# Nanobody variants against a YdeI/OmpD-associated family protein

The target is a YdeI/OmpD-associated family protein from Phenylobacterium sp., and the sequence used may be one domain of it.

Target sequence: MDTLFFPTPADFRRWLAEHHTSQTELSVGFWKVGSGKPSMTWPQSVDQALAHGWIDGVRHRIDEEAYRIRFTPRKASGIWSQVNLKRYVELDALGLIAPAGRAAYQAGKARSRQYSYEKPAEVFTAAELAQFQANAKAWAGF

Starting nanobody (VHH): QVQLQESGGGLVQAGGSLRLSCAASGSISSVPQMGWYRQAPGKQREFVAISARGFTIYAGSVKGRFTISRDNAKNTVYLQMNSLEPEDTAVYYCNVVRRNGLYWGQGTQVTVSA

Backbone model:
Amino acid sequence: MDTLFFPTPADFRRWLAEHHTSQTELSVGFWKVGSGKPSMTWPQSVDQALAHGWIDGVRHRIDEEAYRIRFTPRKASGIWSQVNLKRYVELDALGLIAPAGRAAYQAGKARSRQYSYEKPAEVFTAAELAQFQANAKAWAGF
Amino acid sequence: QVQLQESGGGLVQAGGSLRLSCAASGSISSVPQMGWYRQAPGKQREFVAISARGFTIYAGSVKGRFTISRDNAKNTVYLQMNSLEPEDTAVYYCNVVRRNGLYWGQGTQVTVSA
């Protein structure tokens, strides 16, 4: 599996837009902060993955200045962390979710309902969602 | 491991062109990513260009002026630099990404005079 470094999150977004349906995995390289080399950060990479229905895996060391993380499409049966659920909703409110990201979220939300939660995670009202759905211009700046 | 040797740097007037080369000690046909970085005195090393399989990335400041390419038969990656500006003055480093390591050349100086 080849490792690719992306200088910016926009570079990773372009790769995902072109390849997220045709590829089954990608090893993404990151230069550590102290290396003095430009790099997409790990939180930025997670945002791009969420937007396209992909998920990060376990971190692996390359050397003193770099590490890598394997990214894959989310499985429909996969469990979502609370952090990722909240982050997805934030990105969706900004209009930053692609169709594949929405499909992955809907599958995860349906699975969460099967567990009969005592207090549902309320994120948006219908009015709030309608307002954010009109905010398509935020996508251009992402 | 992999050894990288840059060449083709030098002194050029603004508006001129240079072609940098980076020769690798072994085959590059299986190398997924190769690139060029640069460092001006007193500044951090910055990204210039990356060539990956089916995917090329340029820094905004060089887009349209610089072209990265590679010749697998010669085990060499190139940076064609056109319309050079004094702000392009830097040491240019070749980078190769392999599955088991990251490799850097020693650098080649490019100086663009006004």
């Amino acid at each position: 599996m080849d490792t690719l470094f992306f200088p910016t999150p926009a570079d990773f977004r372009r790769w995902l837009a072109e390849h997220h349906t045709s590829q089954t995995e990608l090893s993404v390289g990151f230069w550590k902060v102290g290396s003095g080399k430009p790099s997409m950060t790990w939180p930025q990479s997670v945002d791009q993955a969420l937007a396209h229905g992909w998920i990060d895996g376990v971190r692996h060391r390359i050397d003193e200045e770099a590490y890598r993380i394997r990214f894959t499409p989310r499985k429909a049966s996969g469990i979502w962390s609370q952090v990722n659920l909240k982050r997805y909703v934030e990105l969706d409110a900004l209009g930053l979710i692609a169709p594949a990201g929405r499909a992955a979220y809907q599958a995860g939300k349906a699975r969460s309902r099967q567990y009969s939660y005592e207090k549902p995670a309320e994120v948006f009202t219908a009015a709030e969602l309608a307002q954010f759905q009109a905010n398509a211009k935020a996508w251009a700046g992402f | 491991q992999v050894q990288l040797q840059e060449s083709g740097g030098g002194l050029v007037q603004a508006g001129g062109s240079l072609r940098l080369s980076c020769a690798a000690s072994g085959s590059i046909s299986s190398v997924p990513q190769m690139g060029w970085y640069r460092q001006a005195p007193g500044k951090q090393r910055e990204f210039v260009a990356i060539s990956a399989r089916g995917f090329t990335i340029y820094a905004g400041s060089v887009k349209g002026r610089f072209t990265i390419s590679r010749d697998n038969a010669k085990n060499t990656v190139y940076l064609q630099m056109n319309s050079l500006e004094p702000e392009d003055t830097a040491v240019y480093y070749c980078n190769v990404v392999r599955r088991n390591g990251l490799y850097w050349g020693q650098g080649t100086q490019v100086t663009v005079s006004a």

The site comprises the target's N-terminal loop (M1 to P7), helix residues D11 and W15, and a region that includes strand residues W31, I62, D63 and R68 and loop residues K37 and P38. Numbering is sequential along each chain and follows no antibody scheme.

In the starting design, the binder's CDR1 and CDR2 meet the N-terminal loop, and CDR2 extends to the helix. CDR3 covers target F5 and the strands, while framework residues reach P7, W31, K37 and P38. All structures and outcomes here are computed predictions, not measurements.

## T56F/L102W

With T56F/L102W, predicted affinity falls relative to the starting design. Binder T56, in CDR2, originally hydrogen-bonds through its backbone to target R14, and L102, in CDR3, packs against target F5, W31, I62 and D63. The variant has no reliable pose, so its contacts are unknown. Tryptophan may be too bulky at 102, but both edits add large rings.

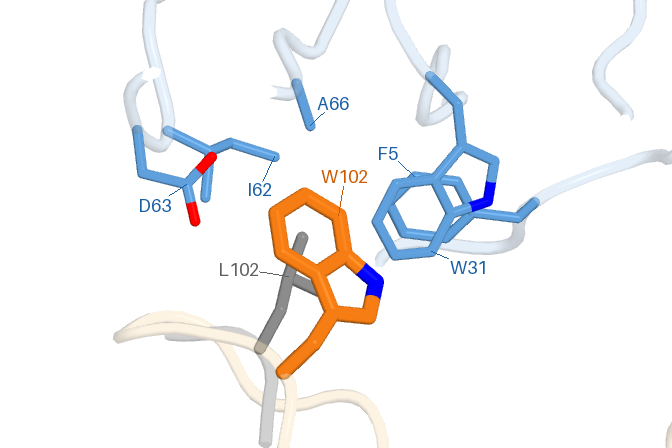
L102W beside target F5, W31, I62 and D63, with the old side chain gray, the new one orange and target residues blue. Dashes in these pictures mark polar contacts in a single prediction; the description keeps to bonds found in a majority of the models.

## F55Y/N95Y

Predicted binding is weaker for F55Y/N95Y. Binder F55, in CDR2, lies against target F6, R14 and W15, whereas N95, in CDR3, only grazes target W31. One edit adds a hydroxyl to a packed ring and the other enlarges a small polar residue. The variant's placement is uncertain, and either could be responsible.

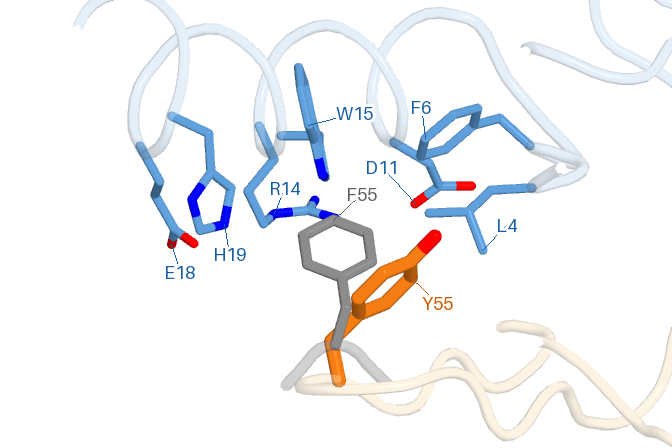
F55Y with target F6, R14, W15 and nearby residues.

## F55W/T56S

F55W/T56S gives a predicted loss. Serine retains the backbone that bonds to target R14, while tryptophan widens the ring facing target F6 and W15. A poor fit at 55 is plausible, although no dependable pose emerges to confirm it.

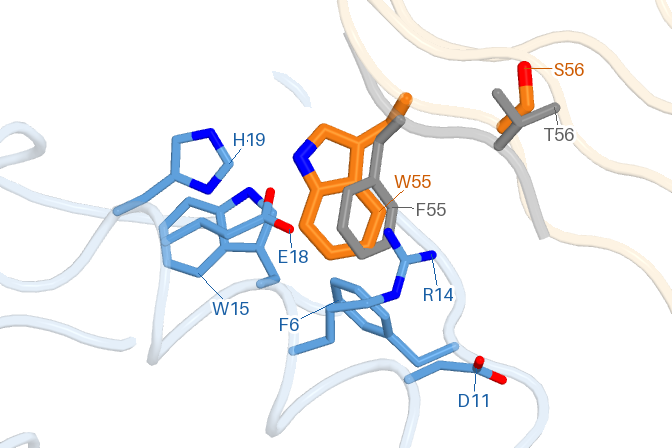
F55W/T56S near target F6, D11, R14 and W15.

## P32R/I50G

The P32R/I50G variant is expected to be a weaker binder. In the starting design, P32 of CDR1 rests on target D2, and I50 of CDR2 on target P7. Arginine could in principle pair with D2, but glycine removes the side chain that covers P7. The modelled complex is too uncertain to show either effect.

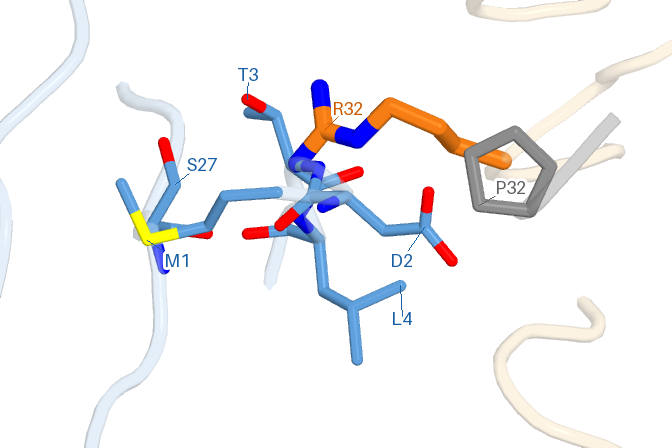
P32R laid onto the starting design's pose, near target D2, T3 and L4.

## Q33W/F55E

Q33W/F55E is inferior by the score and cannot be placed with confidence. Binder Q33, in CDR1, packs on target L4 and F5 and hydrogen-bonds to the F5 backbone. Tryptophan is unlikely to reproduce that geometry, and glutamate at 55 trades ring packing for a charge beside target F6 and W15. Both could be costly.

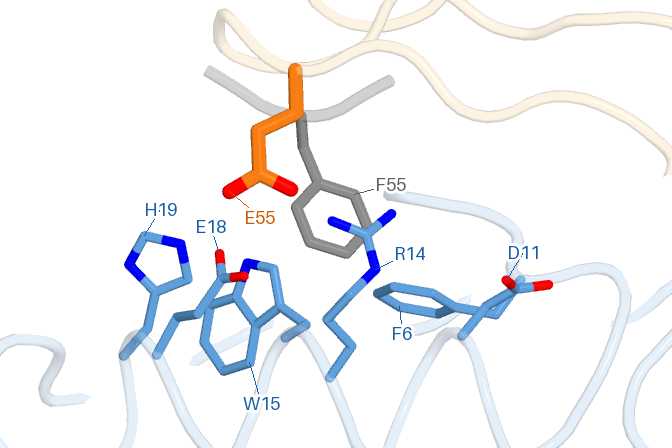
F55E superposed on the starting pose, with target F6, R14 and W15.

## A52V/F55R

Predicted affinity falls with A52V/F55R. Binder A52, in CDR2, touches target L4, where valine would need more room. Arginine at 55 would bring a positive charge toward target R14 in place of an aromatic contact. These explanations are inferences, since the variant lacks a trustworthy pose.

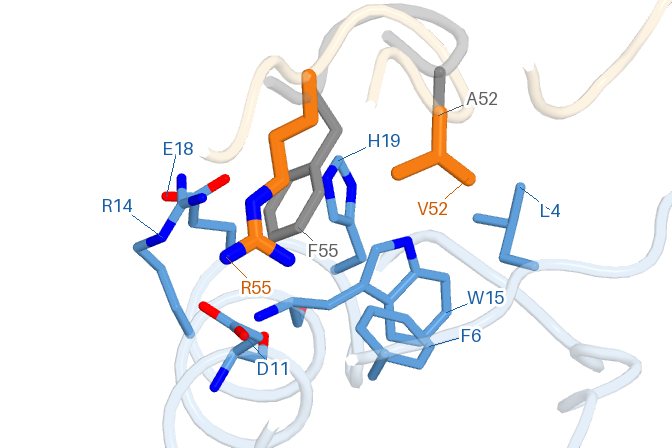
A52V/F55R overlaid on the starting pose, near target L4, F6, R14 and W15.

## F55L/L102F

For F55L/L102F, predicted binding is weaker. Both positions stay hydrophobic, but 55 loses its flat ring against target F6 and W15, and 102 gains one beside target F5 and W31. The pose is unresolved. Shape may therefore matter as well as hydrophobicity at one or both positions.

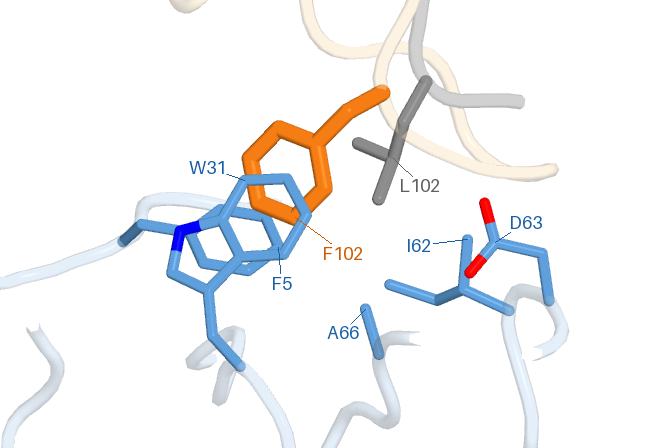
L102F laid onto the starting pose, among target F5, W31, I62 and D63.

## T56E/I57K

T56E/I57K brings a predicted loss. Binder I57, in CDR2, originally packs on target F6, P7 and D11, while T56 bonds to R14. The new charges look complementary to R14 and D11, yet no convincing pose results. Lysine may be a poor substitute for a branched hydrophobic side chain here.

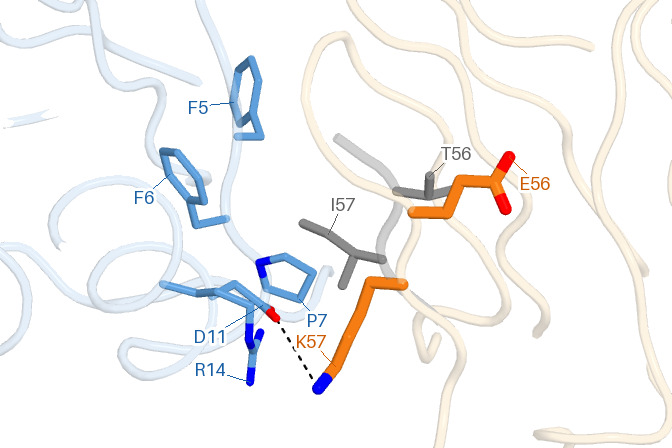
T56E/I57K with target F6, P7, D11 and R14.

## P32Y/L102E

P32Y/L102E is expected to be a weaker binder than the starting design. Tyrosine puts a large ring where proline meets target D2. Glutamate at 102 would sit among target F5, W31 and I62 and close to the like charge of D63. That setting seems unfavorable, though the variant's own contacts cannot be established.

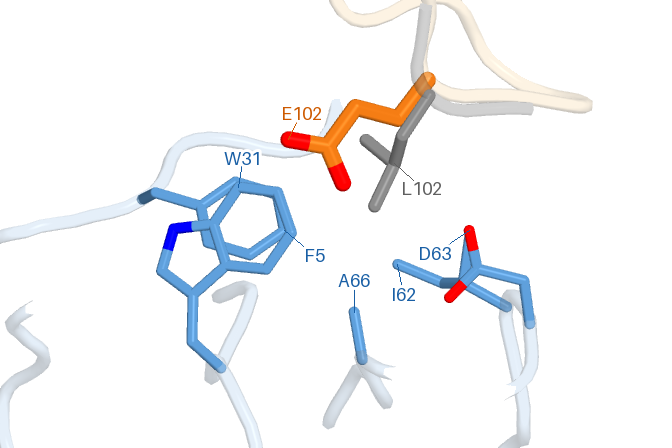
L102E superposed on the starting pose, beside target F5, W31, I62 and D63.

## N95R/L102W

N95R/L102W is inferior by the score, again without a secure pose. Both edits enlarge CDR3 side chains near target W31, which N95 skims and L102 packs against. L102W now appears in two losing pairs, which suggests crowding without isolating it.

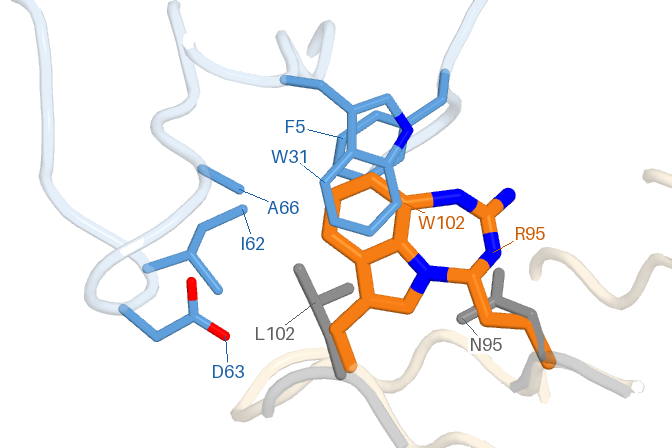
N95R/L102W overlaid on the starting pose, near target F5, W31 and I62.

## P32E/V97I

With P32E/V97I, predicted affinity falls. Glutamate would place a negative charge next to target D2, and isoleucine adds a carbon where binder V97, in CDR3, already packs on target F5. Repulsion and crowding are both possible, and the pose is too doubtful to separate them.

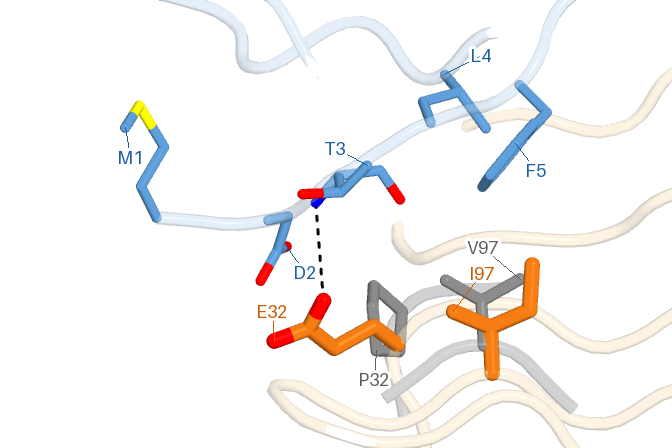
P32E/V97I with target D2, T3, L4 and F5.

## V31I/L102A

V31I/L102A gives a predicted gain and becomes the best design so far. Binder position 31, in CDR1, has no consistent target contact before or after the edit. A102 keeps leucine's contact with target W31 but gives up F5, I62 and D63.

Together with the losses of variants carrying tryptophan, phenylalanine or glutamate at 102, this suggests that a small side chain lets CDR3 settle more easily. An indirect contribution from V31I remains possible.

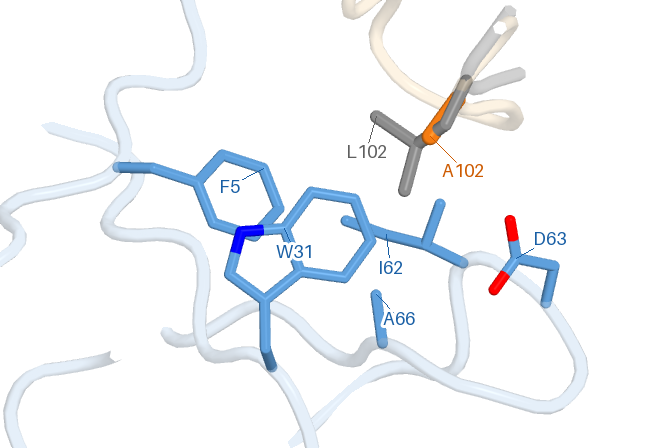
L102A with target F5, W31, I62 and D63.

## P32N/R53K

Adding P32N/R53K makes predicted binding stronger, and both edits are carried forward. N32 still packs on target D2 and adds a hydrogen bond to the T3 backbone, which proline cannot donate. In CDR2, K53 loses the salt bridge that R53 made with D2 and has no persistent contact.

Elsewhere, binder N100 gains a hydrogen bond to target R68, Y37 loses one to target W31, and I57 comes off target F6 and P7. The new bonds may outweigh these losses, but neither edit is tested alone.

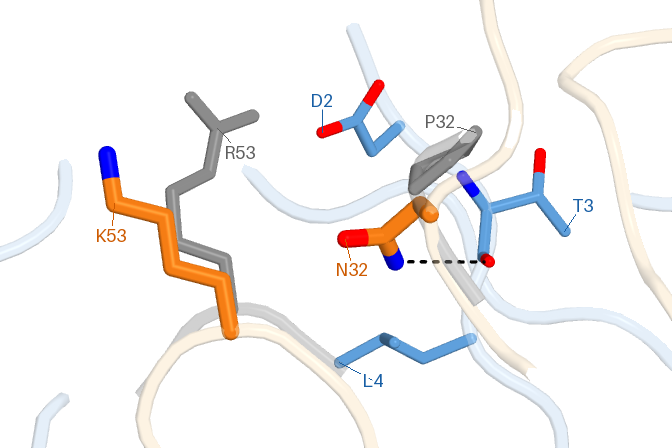
P32N/R53K near target D2, T3 and L4.

## N32Y/G101F

N32Y/G101F causes a large predicted loss against the best design so far. Y32 spreads over target D2, T3 and L4 but gives up the hydrogen bond to T3. F101, in CDR3, only brushes target I62, as glycine did. Binder N100 exchanges its hydrogen bond to target R68 for packing there and bonds to T3 and the M1 backbone.

The added contacts do not explain a loss this large. Tyrosine at 32 has now featured in two losing pairs, so its bulk may be unsuitable.

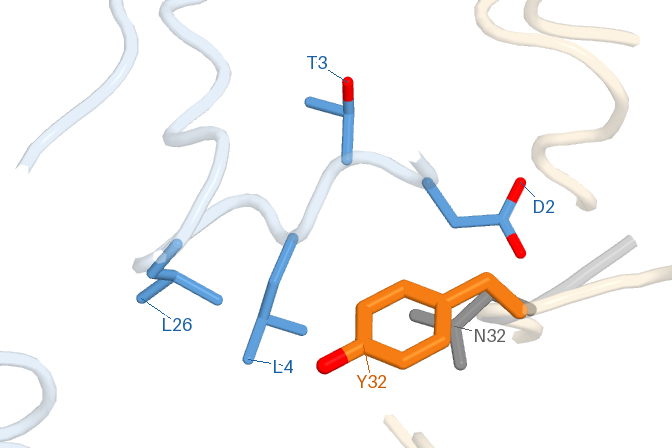
N32Y with target D2, T3, L4 and L26.

## N32L/V97P

With N32L/V97P, predicted affinity is essentially unchanged, and the edits are not kept. L32 stays on target D2 without the bond to T3, while P97 keeps valine's contact with F5 but loses T3.

Binder Y37 shifts from packing on target P38 to bonding with W31, I57 regains P7, and N95 packs on W31. The N100 bond to target R68 disappears, as does the like-charge approach of binder R45 to target K37. These changes may cancel, and the N32 hydrogen bond appears dispensable.

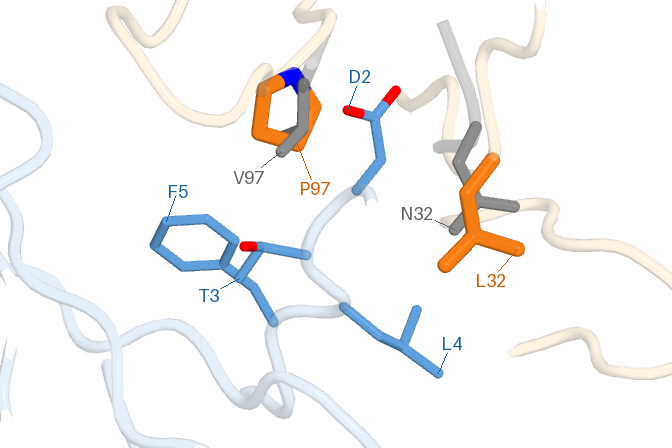
N32L/V97P near target D2, T3, L4 and F5.

## I57R/R98H

Predicted binding is far weaker with I57R/R98H. R57 replaces isoleucine's packing on target D11 with a salt bridge, but also lies against the positively charged R14. In CDR3, H98 loses the faint contact that R98 had with target T3, and N100 loses its bond to R68.

Repulsion from R14 may outweigh the salt bridge, which would also fit the earlier loss with lysine at 57.

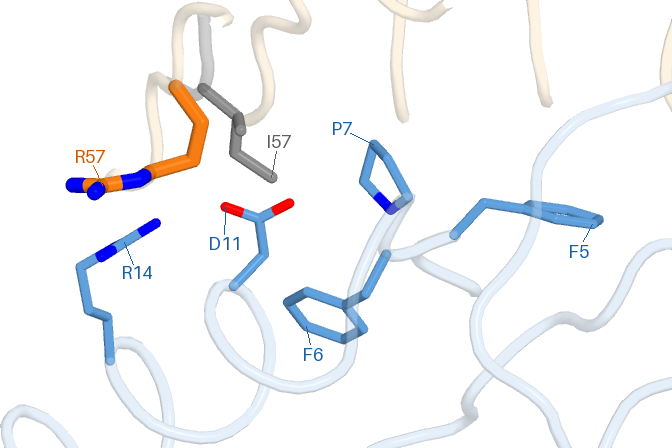
I57R with target F6, P7, D11 and R14.

## R98D/G101R

R98D/G101R is superior by the score and replaces the best design so far. D98 makes no lasting target contact where R98 grazed T3, and R101, like glycine, scarcely reaches target I62. Binder R45 gains packing on target K37 and P38, F55 gains L4, and N100 loses its hydrogen bond to R68.

The edited residues' own contacts do not explain the gain, which may come from a small shift in how the nanobody sits. The result also points to I57R as the likelier cause of the preceding loss, since R98 and the R68 bond can both be given up.

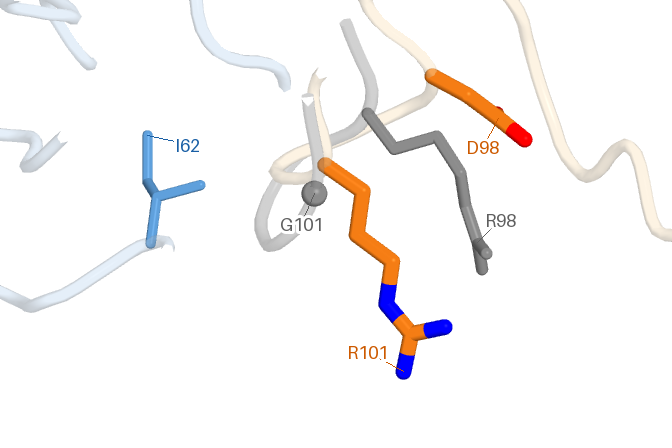
R98D/G101R with target I62.

## The resulting design

The best design overall carries V31I/P32N/R53K/R98D/G101R/L102A. Its predicted binding is far stronger than that of the starting design, and its interface is modelled with confidence.

Final sequence: QVQLQESGGGLVQAGGSLRLSCAASGSISSINQMGWYRQAPGKQREFVAISAKGFTIYAGSVKGRFTISRDNAKNTVYLQMNSLEPEDTAVYYCNVVDRNRAYWGQGTQVTVSA

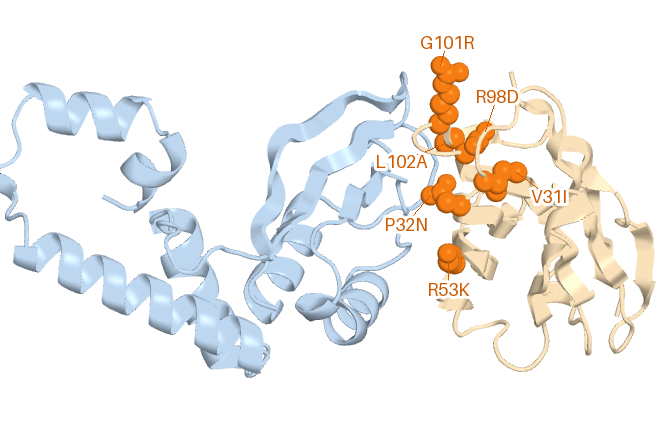
The whole final complex, with the target pale blue, the binder pale orange and side chains that differ from the start as orange spheres.

## What the predictions favor

The predictions favor a binder that follows the target's N-terminal loop with hydrogen bonds and compact packing. Binder N32 and Q33 bond to the backbones of target T3 and F5, R99 pairs backbone to backbone with T3, and N100 bonds to M1 and T3. Binder V97 covers target T3 and F5, while F47 and I50 cover P7. Framework residues Y37, R45 and W104 together engage target W31, K37 and P38.

Because every variant pairs two edits, side-chain preferences are inferences. Position 55 appears to need phenylalanine against target L4, F6 and W15, as every variant replacing it is a predicted loss. Position 57 favors uncharged isoleucine, position 102 a small residue against target W31, and position 32 asparagine, with leucine apparently tolerated.

The predictions argue against large or acidic side chains at 102, a positive charge at 57 beside target R14, and tyrosine, arginine or glutamate at 32. An added salt bridge or wider packing does not by itself ensure stronger predicted binding at this site.